# Substitutions in a minibinder against CymR

The target was the HTH-type transcriptional regulator CymR from Planctomycetia.

Target sequence: MHISAKTEYACLAILELAARYDDPEPATLRSIAERHGAPSRFLVQILLQLKSAGLVASTRGAAGGYRLSRAPAKISLGEVMAAVDGSGAEVTSNTEVDSPISRTLMRAWTEVHEMERAALAAISFADLAEEARGEAANMYYI

Starting minibinder sequence: SMAREAMDMHQRGLLTKIQKKIGVNVWEVYLEFHPDDPEAEFIKDLIKALQEGVPEDEAAAAQ

This is the structural model for those sequences.
């Protein structure tokens, strides 16, 4: 599986918002960009896509920023990846050939694709945030 | 078999919460594509065992 820089930054942004979900103060664009080293214009595009997908909400003004629209337990890794990649959920053939061999290959690829989708849907950002806290607790500077 | 290996790892406490959640969803999809698998009943038991350590609200959210 290939993960684009856009997808990686989107997941990091959601994970940060998940880790601070209990904080009523929204995260500013600047704070998210600085923490992850993302160019602000790139992150703006990402946050707009996440907002369009119903994953984040924004508030305006000097105290404005971003928060998750749903609890981290209700947001899957697969959802966030789909929101920014625009990739279809279906396996499609690059050829027009319809044969027993071609159908056999397509069936196998579809099964693997569905298993991947199921695995990504099983991982919530609550799970990821809990794992990240466990890793941070083992660090010298915690 | 892979299912029996997964059950062994579960019984030995070698699976994390995330690995259990992945396993539940992936084995359910496997059964959908292989309804006549000779180990289908064992795989159903495996799914139930993996679900034991998953909070109900988080498991429902993952689906």
């Amino acid at each position: 599986m290939h993960i684009s820089a856009k997808t990686e930054y989107a997941c990091l942004a959601i994970l940060e918002l998940a880790a601070r979900y209990d904080d009523p103060e929204p995260a500013t664009l600047r704070s998210i960009a600085e923490r992850h080293g993302a160019p602000s214009r790139f992150l703006v595009q990402i946050l707009l896509q996440l907002k369009s997908a119903g994953l984040v909400a924004s508030t305006r003004g000097a105290a404005g920023g971003y928060r998750l629209s749903r609890a981290p337990a209700k947001i899957s890794l697969g959802e966030v990846m789909a929101a920014v990649d625009g990739s279809g959920a279906e396996v499609t053939s690059n050829t027009e050939v319809d044969s027993p061999i071609s159908r056999t290959l397509m069936r196998a690829w579809t099964e693997v694709h569905e298993m991947e989708r199921a695995a990504l849907a099983a991982i919530s950002f609550a799970d990821l945030a809990e794992e990240a806290r466990g890793e941070a607790a083992n660090m010298y500077y915690i | 078999s892979m299912a029996r290996e997964a059950m062994d790892m579960h019984q030995r406490g070698l699976l994390t919460k995330i690995q259990k959640k992945i396993g539940v969803n992936v084995w359910e999809v496997y059964l959908e594509f292989h309804p006549d698998d000779p180990e289908a009943e064992f795989i159903k038991d495996l799914i139930k065992a993996l679900q034991e350590g998953v909070p109900e609200d988080e498991a429902a959210a993952a689906q």

All structures and binding effects were predicted by computation, and none was measured.

## The aromatic contact at binder position 33

Benchmarked against the starting design, which served as the first baseline, the phenylalanine 33 to glutamate variant ranked far lower for predicted binding. The binder's Phe33 had rested against target Thr110, Glu111 and Glu114, whereas the variant could not be placed reliably. Replacing a broad nonpolar ring with a negative charge beside two glutamates probably both removed packing and introduced repulsion.

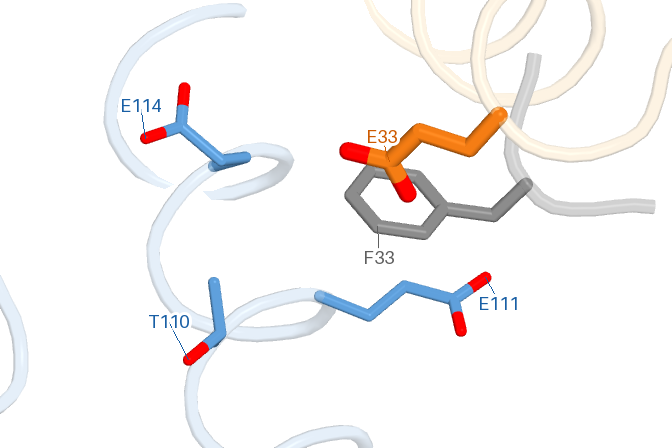
Phenylalanine 33 to glutamate is shown with the old side chain in gray, the new one in orange, and target Thr110, Glu111 and Glu114 in blue. Throughout, dashed lines are the polar contacts of just the one model drawn; the text counts only contacts that most of the models share.

For lysine 17 to leucine with phenylalanine 33 to methionine, the predicted change in binding was a large decrease. No dependable arrangement of the complex emerged. Leucine could not reproduce the salt bridge from binder Lys17 to target Glu130, and methionine lacked the flat face of Phe33, so either substitution could have been responsible.

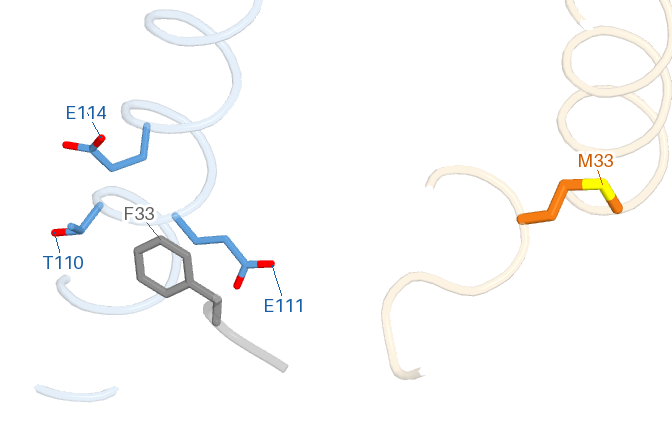
Phenylalanine 33 to methionine is overlaid on the baseline pose beside target Thr110, Glu111 and Glu114.

## The contact face of the binder's second helix

Relative to the baseline, isoleucine 18 to methionine with tyrosine 30 to leucine seemed to leave predicted complex formation about the same. Binder position 18 still lay against target Ile123, Asp127 and Glu131, and position 30 against target Met115, although the salt bridge from binder Lys17 to target Glu130 disappeared. The starting design remained the baseline.

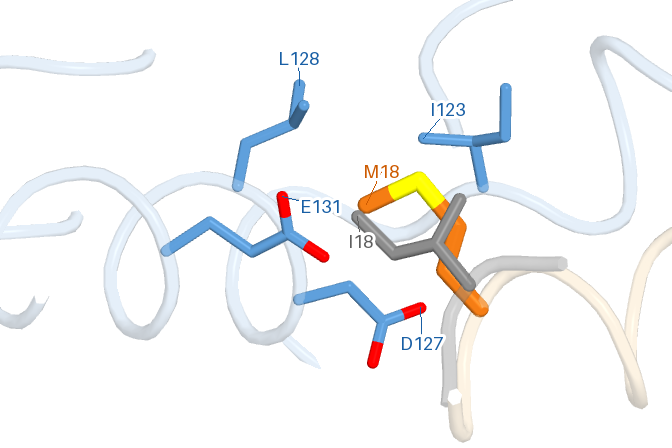
Isoleucine 18 to methionine is shown with target Ile123, Asp127, Leu128 and Glu131.

By the model's reckoning, the variant combining asparagine 25 to tryptophan with alanine 61 to tryptophan was a far weaker binder than the baseline. Its position on the target was uncertain. Binder Asn25 had fitted against target Ala118 and Ala122 and hydrogen bonded to the Ala118 backbone, while binder Ala61 had no persistent contact. A bulky indole may have prevented this close approach, though the two substitutions were not separated.

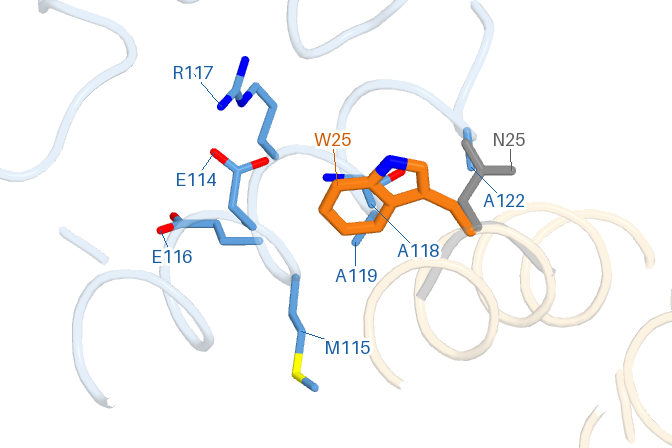
Asparagine 25 to tryptophan is overlaid on the baseline pose near target Met115, Ala118, Ala119 and Ala122.

Compared with the baseline, lysine 21 to tyrosine with valine 29 to leucine ranked far lower for predicted binding. The model found no convincing binding geometry. Tyrosine removed the charge that had paired binder Lys21 with target Asp127, and leucine added bulk where binder Val29 had met target Glu114 and Met115. Lost attraction, crowding or both could have explained the decline.

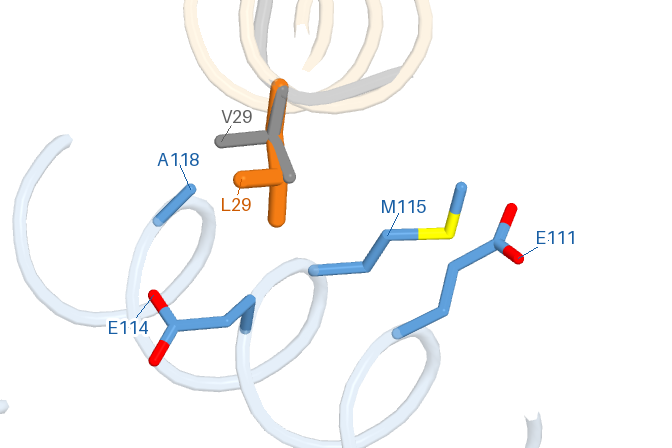
Valine 29 to leucine is overlaid on the baseline pose with target Glu111, Glu114, Met115 and Ala118.

For isoleucine 18 to methionine alone, the computed change in binding was an increase, and this variant became the baseline. Met18 retained the contacts with target Ile123, Asp127 and Glu131. Nearby, binder Lys21 gained a hydrogen bond to the backbone of target Ala122 and lost its packing against Asp127. The longer, more flexible methionine may have let the helix settle differently. The result also suggested that leucine at binder position 30 had offset this benefit in the earlier pair.

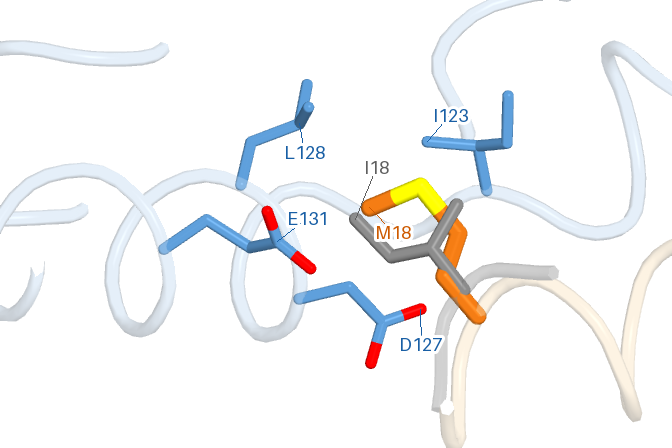
Isoleucine 18 to methionine appears beside target Ile123, Asp127, Leu128 and Glu131.

Relative to the new baseline, isoleucine 22 to valine with phenylalanine 33 to methionine seemed to strongly disfavor modelled complex formation. Binder Val22 kept its contacts with target Ala119 and Ile123 and added Ala122. Binder Met33 touched target Glu111 and Met115 but not Thr110 or Glu114, and binder Val29 lost contact with Met115. Loss of the ring was a plausible cause, although the smaller side chain at position 22 may have contributed.

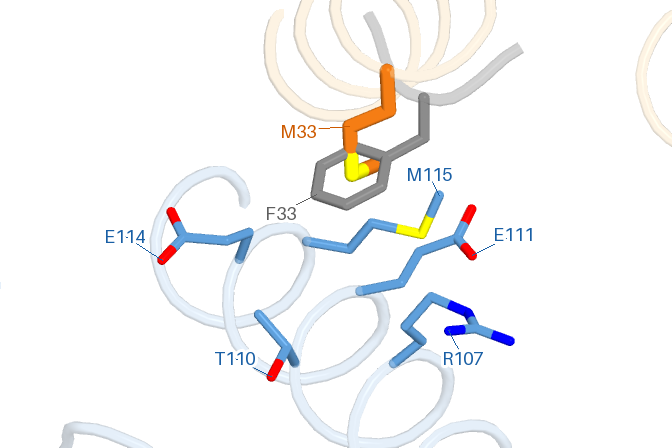
Phenylalanine 33 to methionine is shown with target Arg107, Thr110, Glu111, Glu114 and Met115.

In the model's estimate, the lysine 17 to methionine variant was a much weaker binder than the baseline. Binder Lys17 had formed a salt bridge with target Asp127 in this baseline, and the variant had no well-defined placement. Because methionine approximates the shape of lysine without its charge, the result pointed to a need for positive charge opposite this acidic patch.

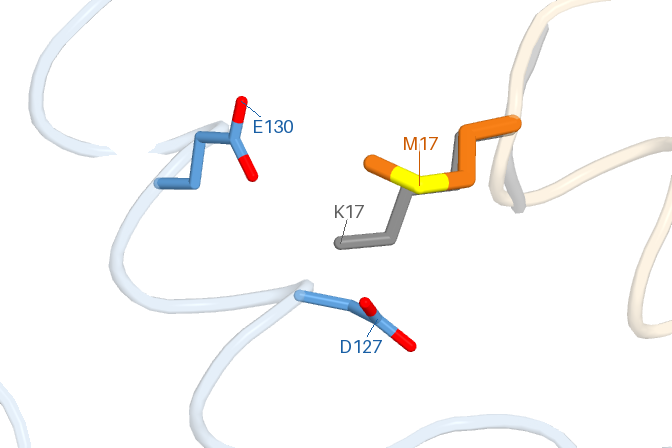
Lysine 17 to methionine is overlaid on the baseline pose near target Asp127 and Glu130.

Benchmarked against the baseline, the glutamine 19 to glutamate variant ranked about equally for predicted binding and was not retained. Neither side chain engaged the target consistently, which probably explained why the added negative charge was tolerated.

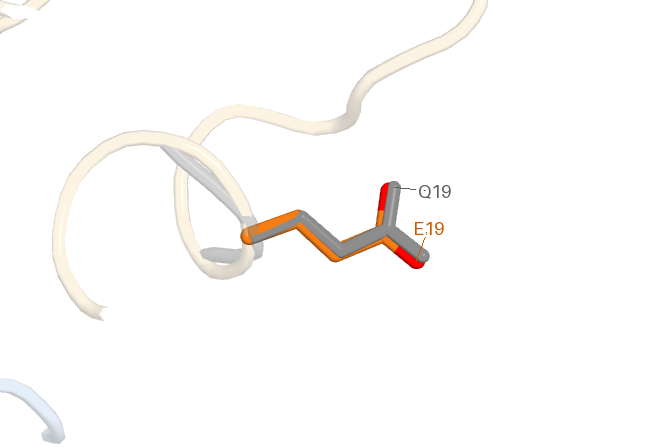
Glutamine 19 to glutamate is shown with no target residue close enough to draw.

For isoleucine 22 to threonine, the predicted effect on binding was a large decrease. Binder Ile22 had nestled against target Ala119 and Ile123, and the variant could not be positioned with confidence. Threonine is branched like isoleucine but smaller and polar, so it likely covered this hydrophobic patch poorly.

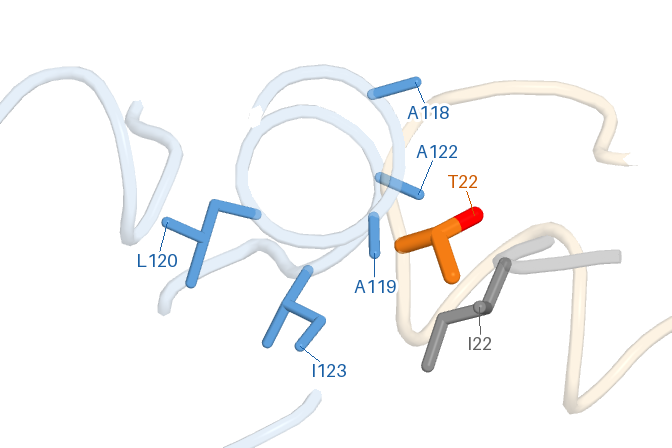
Isoleucine 22 to threonine is overlaid on the baseline pose near target Ala119, Ala122 and Ile123.

## Packing around target Met115 and Ile123

Relative to the baseline, tyrosine 30 to phenylalanine with proline 55 to alanine appeared to favor predicted complex formation, and both substitutions were carried forward. Binder Phe30 lay against target Met115 as tyrosine had, while binder position 55 had no lasting contact before or after. Removing the hydroxyl may have suited the nonpolar methionine, and replacing proline may have steadied the binder's third helix. The unchanged contacts did not distinguish these possibilities.

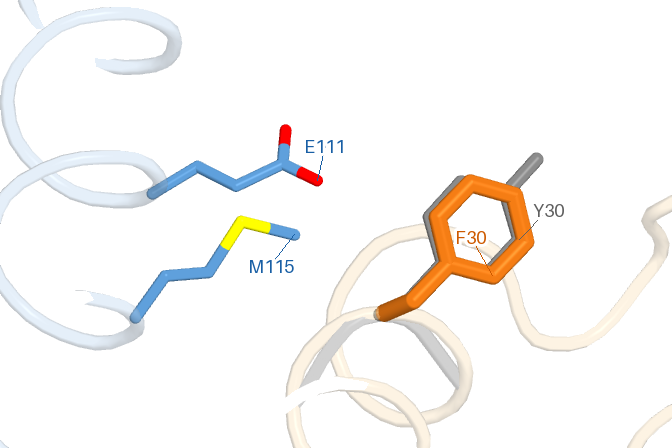
Tyrosine 30 to phenylalanine is shown with target Glu111 and Met115.

By the model's reckoning, isoleucine 22 to valine with phenylalanine 33 to isoleucine gave a weaker binder than the updated baseline. Binder Val22 still met target Ala119 and Ile123, but binder Ile33 reached only Glu111. Binder Val29 also exchanged its contact with target Met115 for one with Ala118. The reduced coverage again suggested a preference for a ring at position 33, without excluding a cost from Val22.

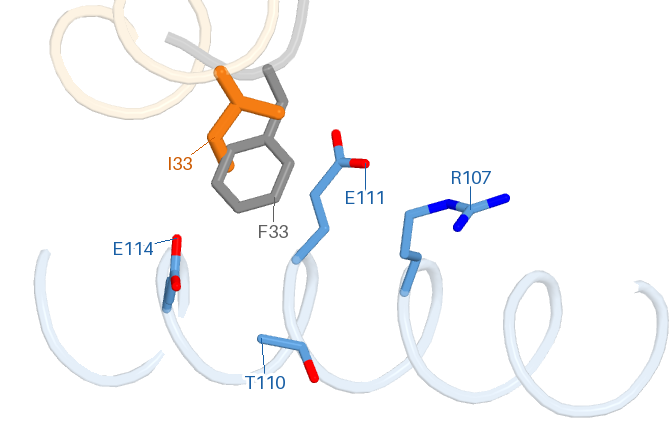
Phenylalanine 33 to isoleucine is shown with target Arg107, Thr110, Glu111 and Glu114.

Set against the baseline, methionine 18 to phenylalanine with valine 26 to methionine ranked far lower for predicted binding. Binder Phe18 touched target Leu128 in place of Ile123 while keeping Asp127 and Glu131, and binder Met26 retained target Met115 and Ala119. Both side chains grew and may have strained the fit, but the contacts alone did not account for so large a decline.

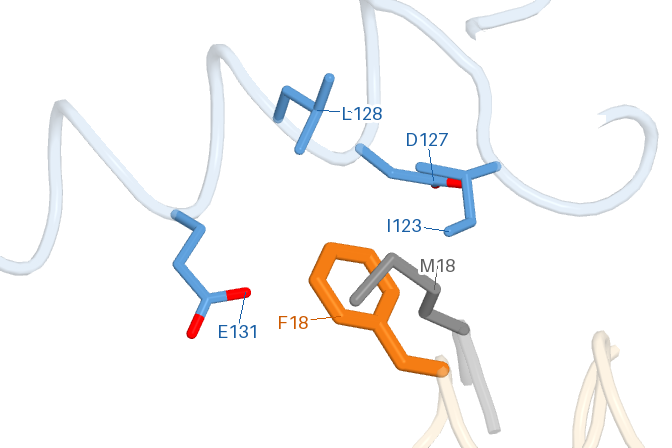
Methionine 18 to phenylalanine is shown with target Ile123, Asp127, Leu128 and Glu131.

## The periphery and the acidic patch at target Asp127

For glutamine 11 to glutamate, essentially no change in binding was computed, and the baseline was kept. This position in the binder's first helix made no regular contact with the target in either form.

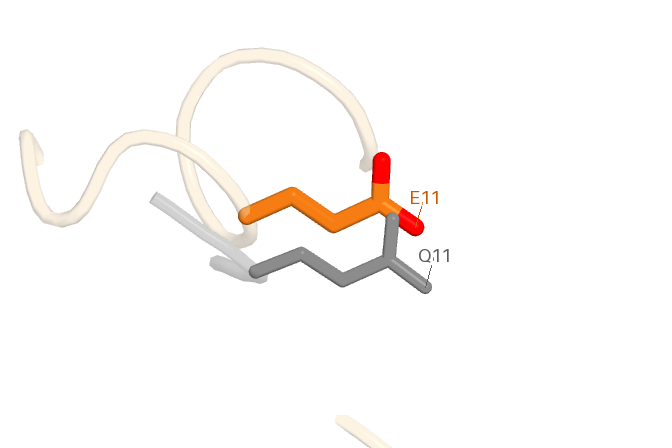
Glutamine 11 to glutamate is shown without target residues, as none lay close enough.

Relative to the baseline, glutamate 28 to threonine seemed to leave modelled complex formation largely unaffected and was not adopted. Although position 28 belonged to the binder's contacting helix, neither side chain formed a stable interaction with the target, so its charge apparently mattered little.

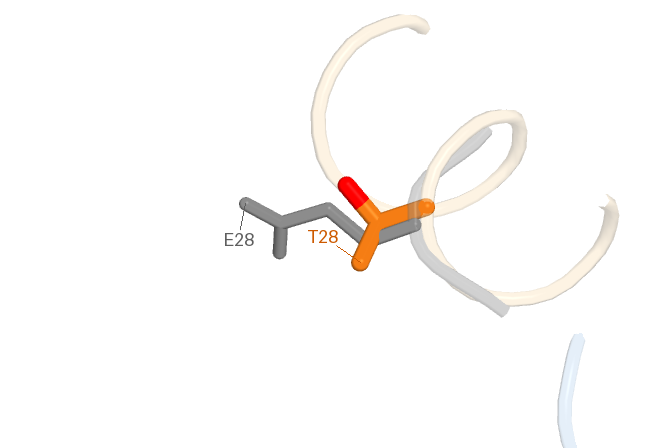
Glutamate 28 to threonine appears with no target residue near enough to include.

In the model's estimate, methionine 18 to isoleucine with glutamate 41 to aspartate produced a stronger binder, which became the baseline. The restored binder Ile18 touched target Asp127 and Glu131 but no longer Ile123, and position 41, in the binder's third helix, had no sustained target contact with either side chain. These contacts did not explain the gain. Since methionine had been favored earlier, either Asp41 acted indirectly or the preference at position 18 may have depended on the surrounding sequence.

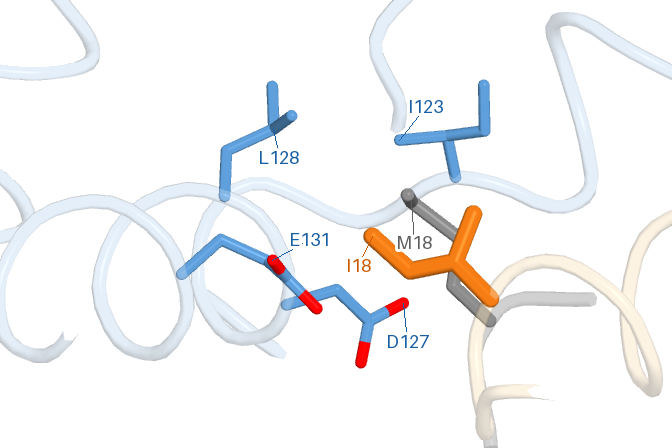
Methionine 18 to isoleucine is shown with target Ile123, Asp127, Leu128 and Glu131.

Benchmarked against that baseline, the lysine 21 to alanine variant ranked far lower for predicted binding. Binder Lys21 had lain against target Ala122 and Asp127, hydrogen bonding to the backbone of the former and forming a salt bridge with the latter. Alanine only grazed Ala122. Binder Lys17 also lost its salt bridge to target Glu130. New packing of Lys17 against target Asp127 and a backbone hydrogen bond between binder Phe33 and target Arg107 apparently did not compensate.

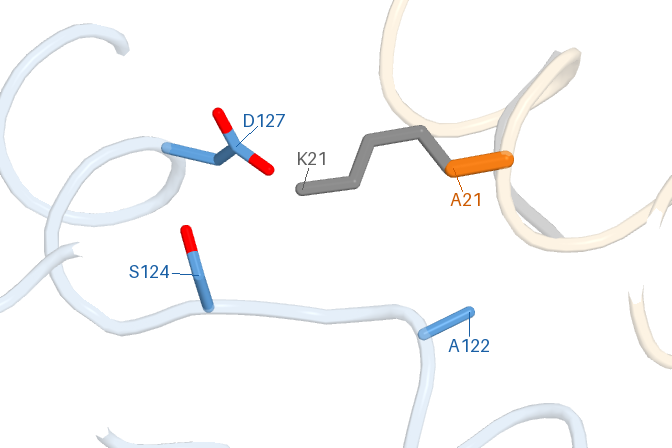
Lysine 21 to alanine is shown with target Ala122, Ser124 and Asp127.

## The interface as a whole

The best design overall carried tyrosine 30 to phenylalanine, glutamate 41 to aspartate and proline 55 to alanine, with position 18 back at isoleucine. It ranked far above the starting design for predicted binding, and its interface was modelled with confidence.

Final minibinder sequence: SMAREAMDMHQRGLLTKIQKKIGVNVWEVFLEFHPDDPEADFIKDLIKALQEGVAEDEAAAAQ

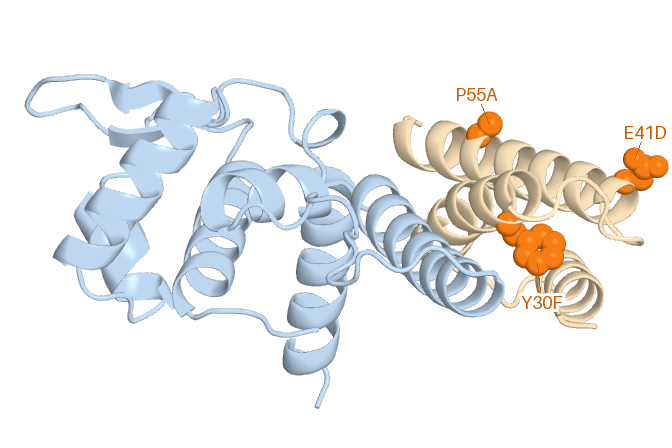
The final complex is shown with the target in pale blue, the binder in pale orange and the side chains that differ from the start as orange spheres.

The predictions favored a binder whose second helix combined positive charge with closely fitted nonpolar side chains. Binder Lys17 and Lys21 supplied the charge opposite the patch formed by target Asp127 and Glu130, and binder Ile22 covered target Ala119 and Ile123. Binder Asn25 reached the backbone of target Ala118, while binder Val26, Val29 and Phe30 gathered around target Met115. At the other end, binder Phe33 spanned target Thr110, Glu111 and Glu114, and binder His34, which was never varied, hydrogen bonded to Glu111. Binder position 18 accommodated isoleucine or methionine.

The predictions argued most directly against neutralizing either lysine, placing a small polar residue at position 22 or introducing an acid at position 33. Paired substitutions suggested, less firmly, avoiding aliphatic replacements for Phe33, leucine at position 30, an aromatic ring at position 18 and added bulk at positions 25, 26 and 29.